# Tuning a nanobody against bacterial dUTP diphosphatase

The target is a bacterial dUTP diphosphatase, an enzyme that hydrolyses dUTP and so helps keep uracil out of DNA. The site spans several strands and their neighbouring loops and helices.

Target sequence: MKTRGFEVVSMYGTAGIYLPERKTGASTGYDFAAAESVEIAPGEGALVPTGVKAYMQPDEVLLIYIRSSTALKKHLMLLNSVGVIDADYYGNAENEGHIYIPLYNYGKKPVCIAVGERIAQGIFTHYLTVDGDTAGRGGKRTGGFGSTGNL

Starting nanobody: EVQLVESGGGVVQPGGSLRLSCAASGFTLKDYLMYWYRQAAGIERELIASIINRGTTNYVDSVKGRFTISRDNSENTMYLQMNSLRAEDTGLYYCARAEFDYDTMRPTVDYWGQGTLVTVSS

Predicted structure:
């Protein structure tokens, strides 16, 4: 029975991928690790592969945040501030639901991220809908700006 | 108009090598996520290699160490060097362009090439 969790995407097999874990029993976020080493030049962004996908209930969302140590020690931030992972991403046809972390280097030096380095944290939560919600009528979403028009 | 044209497929013996090309037009290849997919008969298309806009590469385990994705930005062309080919590498190879959607945190393919056939047989 699958309620909520993480799995390795087939692109990475089962060896060497760190599934997200909470650091302590009281901490909220699940730490995501880099699946490959990545170098990010000053003022540039990069997509960091995690090798993982996430499953959840249809009324849940996985929110991705930067870790404070990553932000302060390495001068990195999420390019989009908070990553929103929808339940329908898991197992999608294009890439199996592989989660990438979009990092931006706001520092003045190149930053290297090592394989297995924890770079982000994720929190599962419920989300609420408005009266007259019509999102399900539009079918599967296919890309950002193009699939839903300009907005 | 965005176009992707694959070439370089052919018949090769096991252990042989091929280099596939994906010539891009209508956009600057280095600004996008670029993928190689393959499709064997009776099987769904599978992602086998990627190169993202900063040059980070990823490979499925079955091709790691044998295949190399690269690009030549001056020719606006992506390549897939395939070494140590095996019978199970037989299939139609597609290049694809994707854009990362920061609102949904996912890459989405918006253009596909026509494919180039690779046959590995003795």
């Amino acid at each position: 029975m699958k309620t909520r969790g993480f799995e390795v995407v087939s692109m990475y097999g089962t060896a060497g991928i760190y599934l997200p874990e909470r650091k302590t029993g009281a901490s909220t976020g699940y730490d995501f690790a880099a699946a490959e080493s990545v170098e990010i030049a000053p003022g540039e962004g990069a997509l960091v592969p995690t090798g993982v996908k996430a499953y959840m209930q249809p009324d849940e969302v996985l929110l991705i945040y930067i870790r404070s140590s990553t932000a302060l020690k390495k001068h990195l931030m999420l390019l989009n501030s908070v990553g929103v992972i929808d339940a329908d991403y898991y197992g999608n046809a294009e890439n199996e639901g592989h989660i990438y972390i979009p990092l931006y280097n706001y520092g003045k030096k190149p930053v290297c991220i090592a394989v297995g380095e924890r770079i982000a944290q994720g929190i599962f939560t419920h989300y609420l809908t408005v009266d007259g919600d019509t999102a399900g009528r539009g079918g599967k979403r296919t890309g950002g700006f193009g699939s839903t028009g300009n907005l | 108009e965005v176009q992707l044209v694959e070439s370089g497929g052919g018949v090769v013996q096991p252990g042989g090598s091929l280099r596939l090309s994906c010539a891009a037009s209508g956009f600057t290849l280095k600004d996008y996520l670029m993928y190689w997919y393959r499709q064997a008969a009776g099987i769904e298309r599978e992602l086998i290699a990627s190169i993202i806009n900063r040059g980070t590469t990823n490979y499925v385990d079955s091709v790691k160490g044998r295949f190399t994705i690269s690009r030549d930005n001056s020719e606006n062309t992506m390549y897939l060097q395939m070494n140590s080919l095996r019978a199970e590498d037989t299939g139609l190879y597609y290049c694809a362009r994707a854009e990362f959607d920061y609102d949904t945190m996912r890459p989405t393919v918006d253009y596909w090439g026509q494919g180039t056939l690779v046959t590995v047989s003795s």

Every structure here is predicted, and every binding outcome is computed from those structures rather than measured. Residues are numbered sequentially along each chain, not by an antibody scheme. Each step mutates the parent, meaning the best design so far.

## Step 1: L33V

Q: Would L33V, in CDR1, outcompete the parent for the target?

A: Plausibly not; they look evenly matched in prediction. Leu33 rests against target Leu47, which the shorter valine hardly reaches, so that contact seems to contribute little.

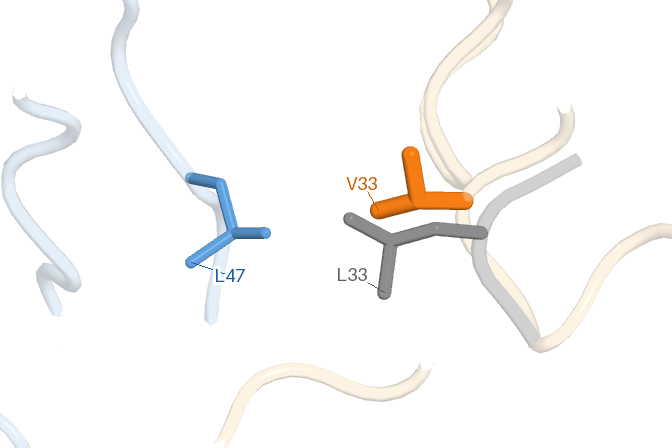
L33V beside target Leu47, with the old side chain gray, the new one orange and the target's residues blue. These views use one predicted model apiece and draw its polar contacts as dashes; the description keeps to bonds found in a majority of the models.

## Step 2: T104Y

Q: Would you keep T104Y, in CDR3, or drop it?

A: Either way; predicted binding hardly shifts. Thr104 only grazes target Val84, while tyrosine lies against target Arg141. The new packing brings no evident benefit, and the parent stays.

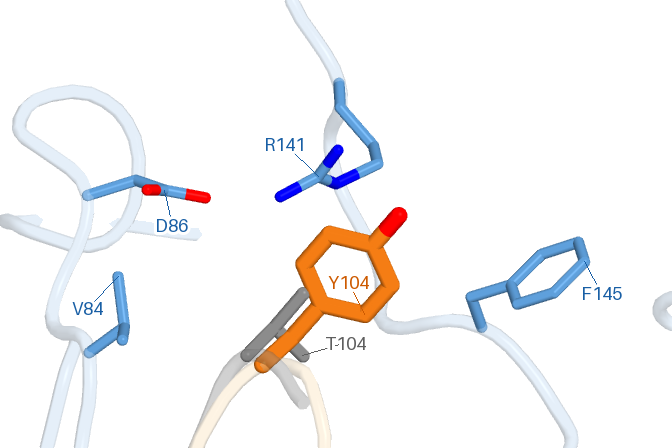
T104Y with target Val84, Asp86, Arg141 and Phe145.

## Step 3: I52Y

Q: Does I52Y, in CDR2, give the target a stronger partner than the parent?

A: Yes, a stronger predicted partner, which becomes the parent. Ile52 scarcely meets target Leu47, whereas tyrosine packs against it and hydrogen-bonds to its backbone, which may explain the gain. Binder Leu33 also reaches target Tyr100, and binder Arg54 trades a hydrogen bond to the backbone of target Glu39 for a salt bridge with that residue.

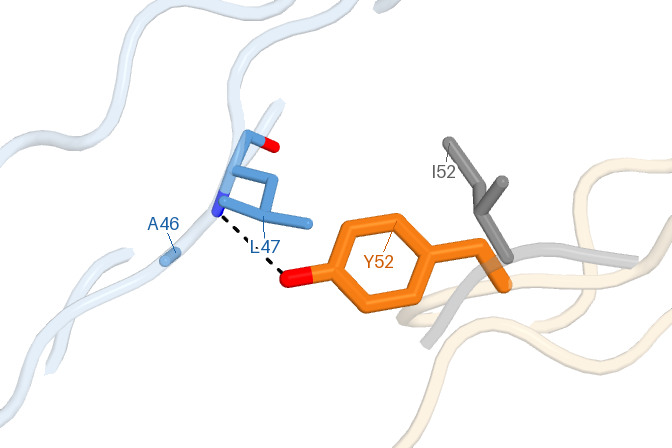
I52Y with target Ala46 and Leu47, the old binder laid onto the new pose.

## Step 4: M105Q

Q: What is the expected binding outcome of M105Q, in CDR3?

A: Likely impaired relative to the parent. Met105 covers a largely nonpolar target patch of Ile64, Gly83, Val84, Ile85 and Pro102. Glutamine hydrogen-bonds to target Asn80 and the Val84 backbone but leaves most of the patch, and binder Tyr102 loses target Pro102. The new bonds apparently do not repay the lost packing.

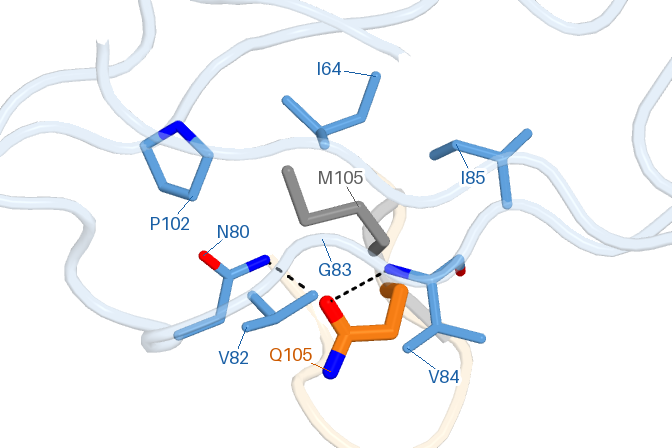
M105Q with target Ile64, Asn80, Gly83, Val84, Ile85 and Pro102.

## Step 5: Y52I/Y102F/P107G

Q: Would Y52I/Y102F/P107G beat the parent to the target?

A: No, it is predicted to lose by a wide margin. In the parent, Tyr52 holds target Leu47, while in CDR3 Tyr102 meets target Leu79, Asn80 and Pro102, and Pro107 leans on target Tyr100. The variant cannot be placed reliably, so its contacts are unknown. Glycine may loosen a loop that proline stiffens, but this step isolates no single cause.

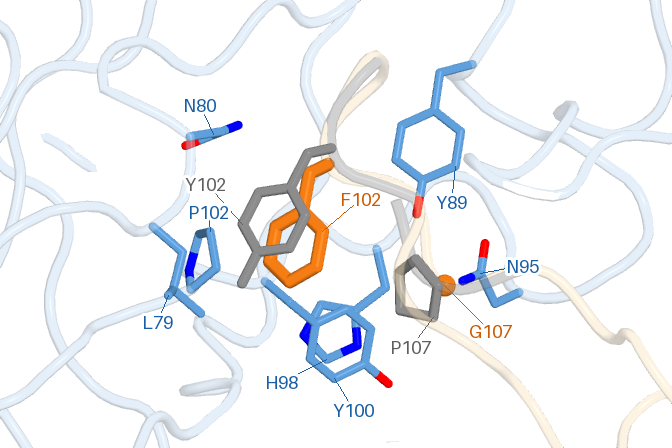
Y102F and P107G with target Leu79, Asn80, Tyr100 and Pro102.

## Step 6: V109L

Q: Should V109L, in CDR3, stay or go?

A: Drop it; modelled binding suffers. Val109 packs against target Glu94 and hydrogen-bonds to it through the binder backbone. Leucine keeps the packing but loses the bond, perhaps because its extra bulk shifts the main chain. Binder Phe100 gains contact with target Tyr100, evidently too little to compensate.

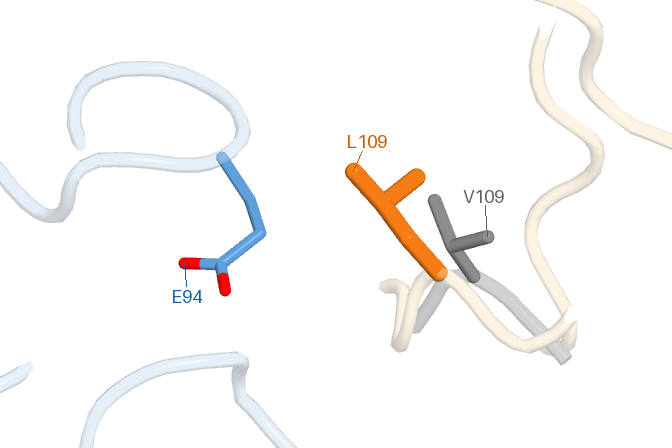
V109L with target Glu94.

## Step 7: F100L

Q: Could you check whether F100L, in CDR3, makes a stronger partner?

A: It makes a far weaker one in prediction. Phe100 spans target Leu47 and Pro102, while leucine reaches only Pro102. Binder Tyr102 and Met105 also lose some packing, although CDR2 gains contacts. The broad ring may help seat the rest of CDR3.

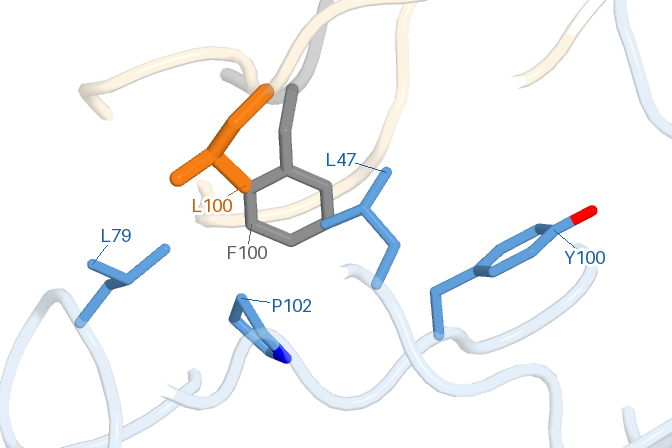
F100L with target Leu47, Leu79, Tyr100 and Pro102.

## Step 8: G55D/N58L/M105N

Q: How is G55D/N58L/M105N expected to bind relative to the parent?

A: Likely better, and all three mutations carry forward. In CDR2, position 55 makes no steady contact before or after. Leu58 keeps target Met11, leaves Tyr12 and replaces a hydrogen bond to Glu36 with packing. Asn105 covers less of the target than methionine, retaining Gly83 and Ile85, but hydrogen-bonds to Asn80 and the Tyr100 backbone.

Nearby, binder Tyr52 loses its bond to the target Leu47 backbone and gains packing on target Tyr100. The improvement cannot be assigned to any one mutation.

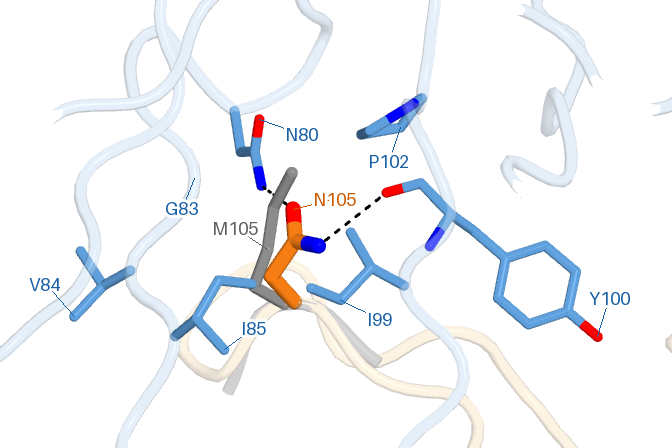
M105N with target Asn80, Gly83, Ile85 and Tyr100.

## Step 9: S50M/Y52R/V109T

Q: Would S50M/Y52R/V109T outcompete the parent?

A: No, it is expected to lose heavily. Met50 reaches target Met11, where serine has no steady contact. Arg52 forms a salt bridge with target Glu36 but gives up tyrosine's packing on target Leu47, Pro49 and Tyr100. Thr109 keeps the backbone bond to target Glu94 without the packing. Binder Asn53 and Arg54 also lose contacts, so a disturbed CDR2 may be part of the cost.

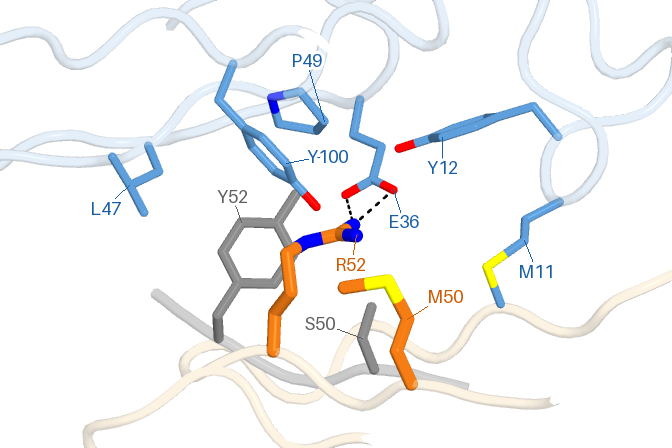
Y52R and S50M with target Met11, Glu36, Leu47, Pro49 and Tyr100.

## Step 10: L58V

Q: Would you keep L58V or drop it?

A: Either way; computed binding is about level, so Leu58 stays. Both side chains touch target Met11 and Glu36, and valine adds Tyr12. This spot seems to accept either aliphatic shape.

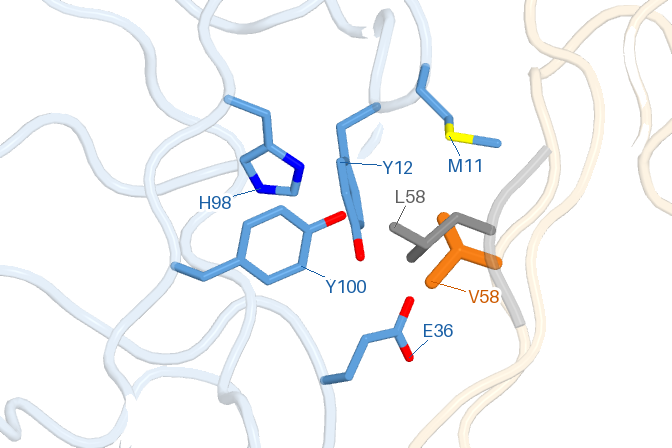
L58V with target Met11, Tyr12 and Glu36.

## Step 11: F100E

Q: Does F100E offer the target a stronger partner?

A: No, a much weaker predicted one. Phe100 sits among target Leu47, Tyr100 and Pro102, and with glutamate no trustworthy pose emerges. Burying a charge on this nonpolar surface is probably costly, as is losing the ring.

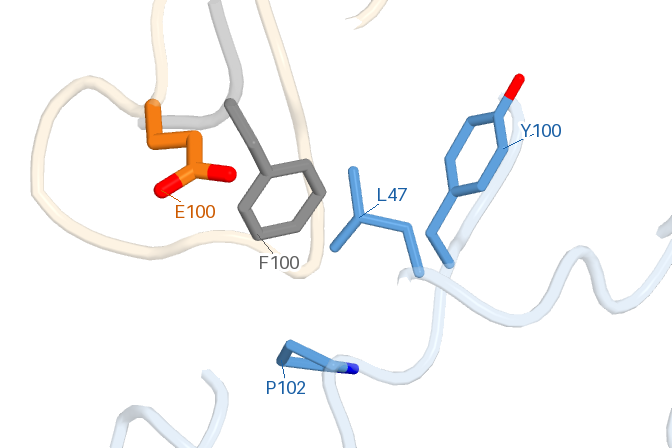
F100E with target Leu47, Tyr100 and Pro102.

## Step 12: Y102F

Q: What binding outcome should we expect from Y102F?

A: Likely comparable to the parent, which stays. Phenylalanine preserves the packing on target Leu79, Asn80 and Pro102. The hydrogen bond to Asn80 also survives because it uses the binder backbone, so the hydroxyl appears dispensable.

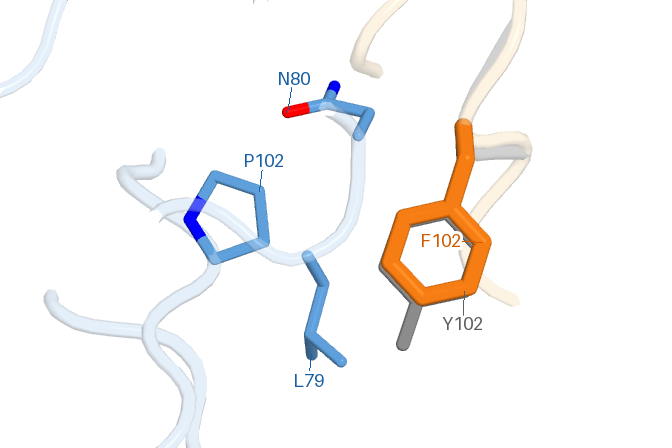
Y102F with target Leu79, Asn80 and Pro102.

## Step 13: N105L

Q: Would N105L win against the parent?

A: No, the prediction is that it would lose. Leucine adds packing on target Ile64 and Pro102 but gives up asparagine's hydrogen bonds to target Asn80 and the Tyr100 backbone. Its packing seems insufficient to replace them.

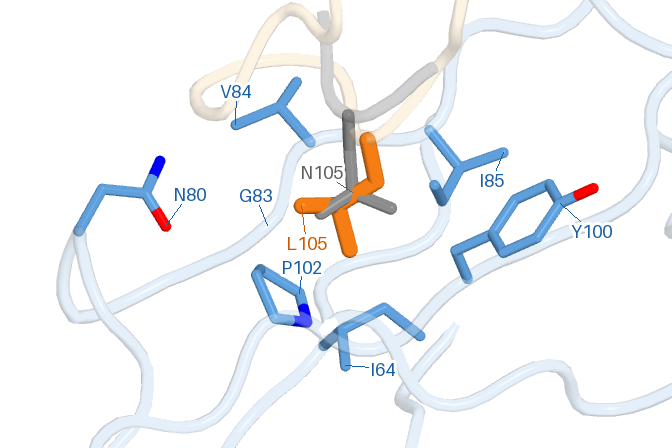
N105L with target Ile64, Asn80, Tyr100 and Pro102.

## Step 14: Y52I

Q: Is Y52I one to keep or to drop?

A: Keep it; predicted binding improves, making this the parent. Tyr52 touches target Leu47, Pro49 and Tyr100, and isoleucine only Tyr100, so the contacts do not explain the gain. The preference of step 3 may reverse because the surroundings differ: since step 8, tyrosine lacks its hydrogen bond to the target.

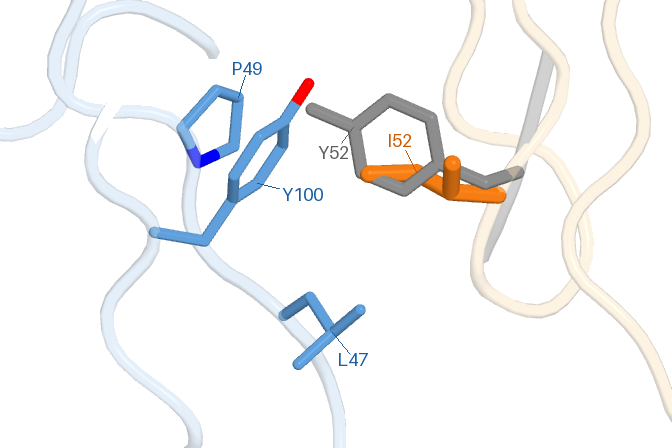
Y52I with target Leu47, Pro49 and Tyr100.

## Step 15: T108K

Q: Does T108K, in CDR3, make a stronger partner than the parent?

A: No, an equivalent one in prediction, and the parent stays. Threonine brushes target Glu94 and Gly144, and lysine brushes Glu94 and Ser147. The added positive charge forms no salt bridge, despite the nearby glutamate.

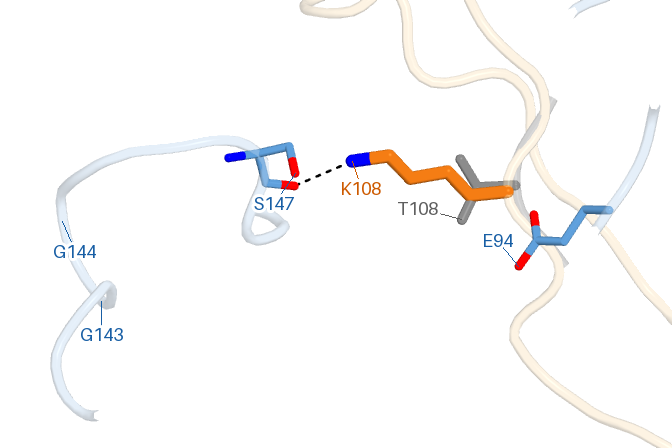
T108K with target Glu94, Gly143, Gly144 and Ser147.

## Step 16: F100M/N105V/V109Y

Q: What is the expected outcome of F100M/N105V/V109Y?

A: Binding is likely to be greatly impaired. Met100 retains target Leu47 and Tyr100 but misses Pro102. Val105 packs against target Gly83, Ile85 and Pro102 without asparagine's hydrogen bonds. Tyr109 touches target Glu94 but loses the backbone bond. These losses may add up, though their shares cannot be separated.

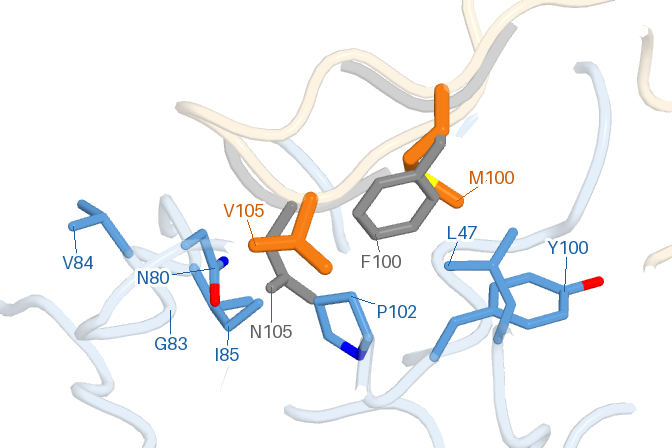
N105V and F100M with target Leu47, Asn80, Gly83, Ile85, Tyr100 and Pro102.

## Step 17: N105F

Q: Would N105F outcompete the parent?

A: Plausibly not; they are modelled as evenly matched, and Asn105 stays. Phenylalanine gives up the hydrogen bonds and covers target Ile64, Gly83, Ile85 and Pro102. Leucine touches the same residues in step 13 yet loses to its parent, so contacts alone do not explain the tie. The larger ring may fill the space better.

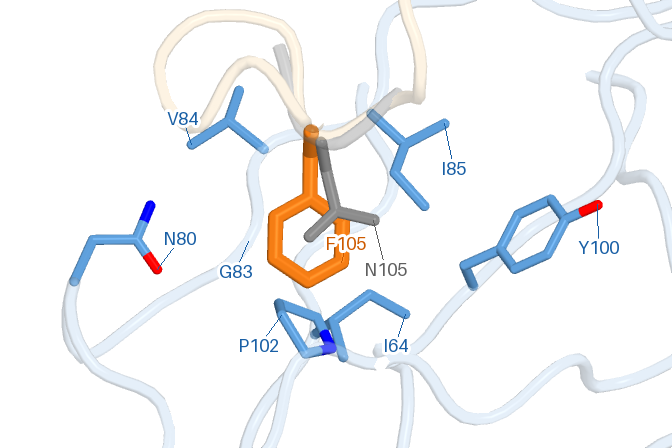
N105F with target Ile64, Asn80, Gly83, Ile85 and Pro102.

## What this target wants from a binder

The best design is the variant from step 14, which carries G55D/N58L/M105N and the original Ile52. Its predicted binding is far better than the starting nanobody's.

Final sequence: EVQLVESGGGVVQPGGSLRLSCAASGFTLKDYLMYWYRQAAGIERELIASIINRDTTLYVDSVKGRFTISRDNSENTMYLQMNSLRAEDTGLYYCARAEFDYDTNRPTVDYWGQGTLVTVSS

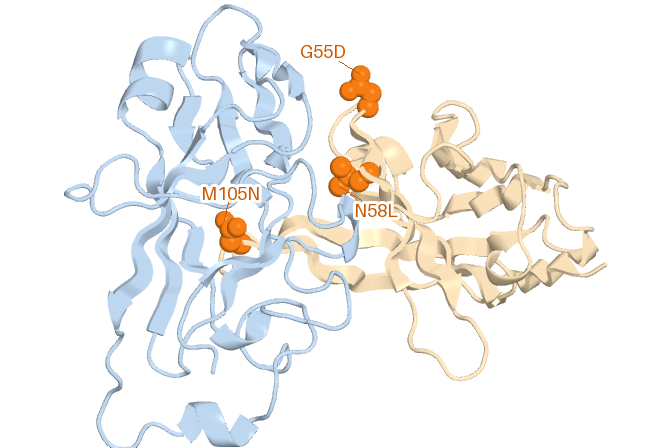
The final complex, with the target pale blue, the binder pale orange and side chains that differ from the start as orange spheres.

The predictions favor an aromatic core in CDR3: Phe100 against target Leu47, Tyr100 and Pro102, and tyrosine or phenylalanine at binder position 102 beside target Leu79 and Asn80. At binder position 105, hydrogen-bonding asparagine and bulky phenylalanine do about equally well, while glutamine and leucine each lose to their parents. Compact Val109 preserves a backbone bond to target Glu94. Binder Arg106 pairs with target Asp88 and binder Pro107 rests on target Tyr100, though neither is tested alone.

In CDR2, the predictions accept leucine or valine at position 58, against target Met11. Position 52 depends on context, favoring tyrosine in the starting background and isoleucine in the final one. Binder positions 33, 104 and 108 tolerate the substitutions tried.

The predictions argue most clearly against replacing the ring of binder Phe100 with a smaller or charged side chain, and also against enlarging Val109. Arginine at binder position 52 and glycine at 107 deserve caution, although both appear only in combinations.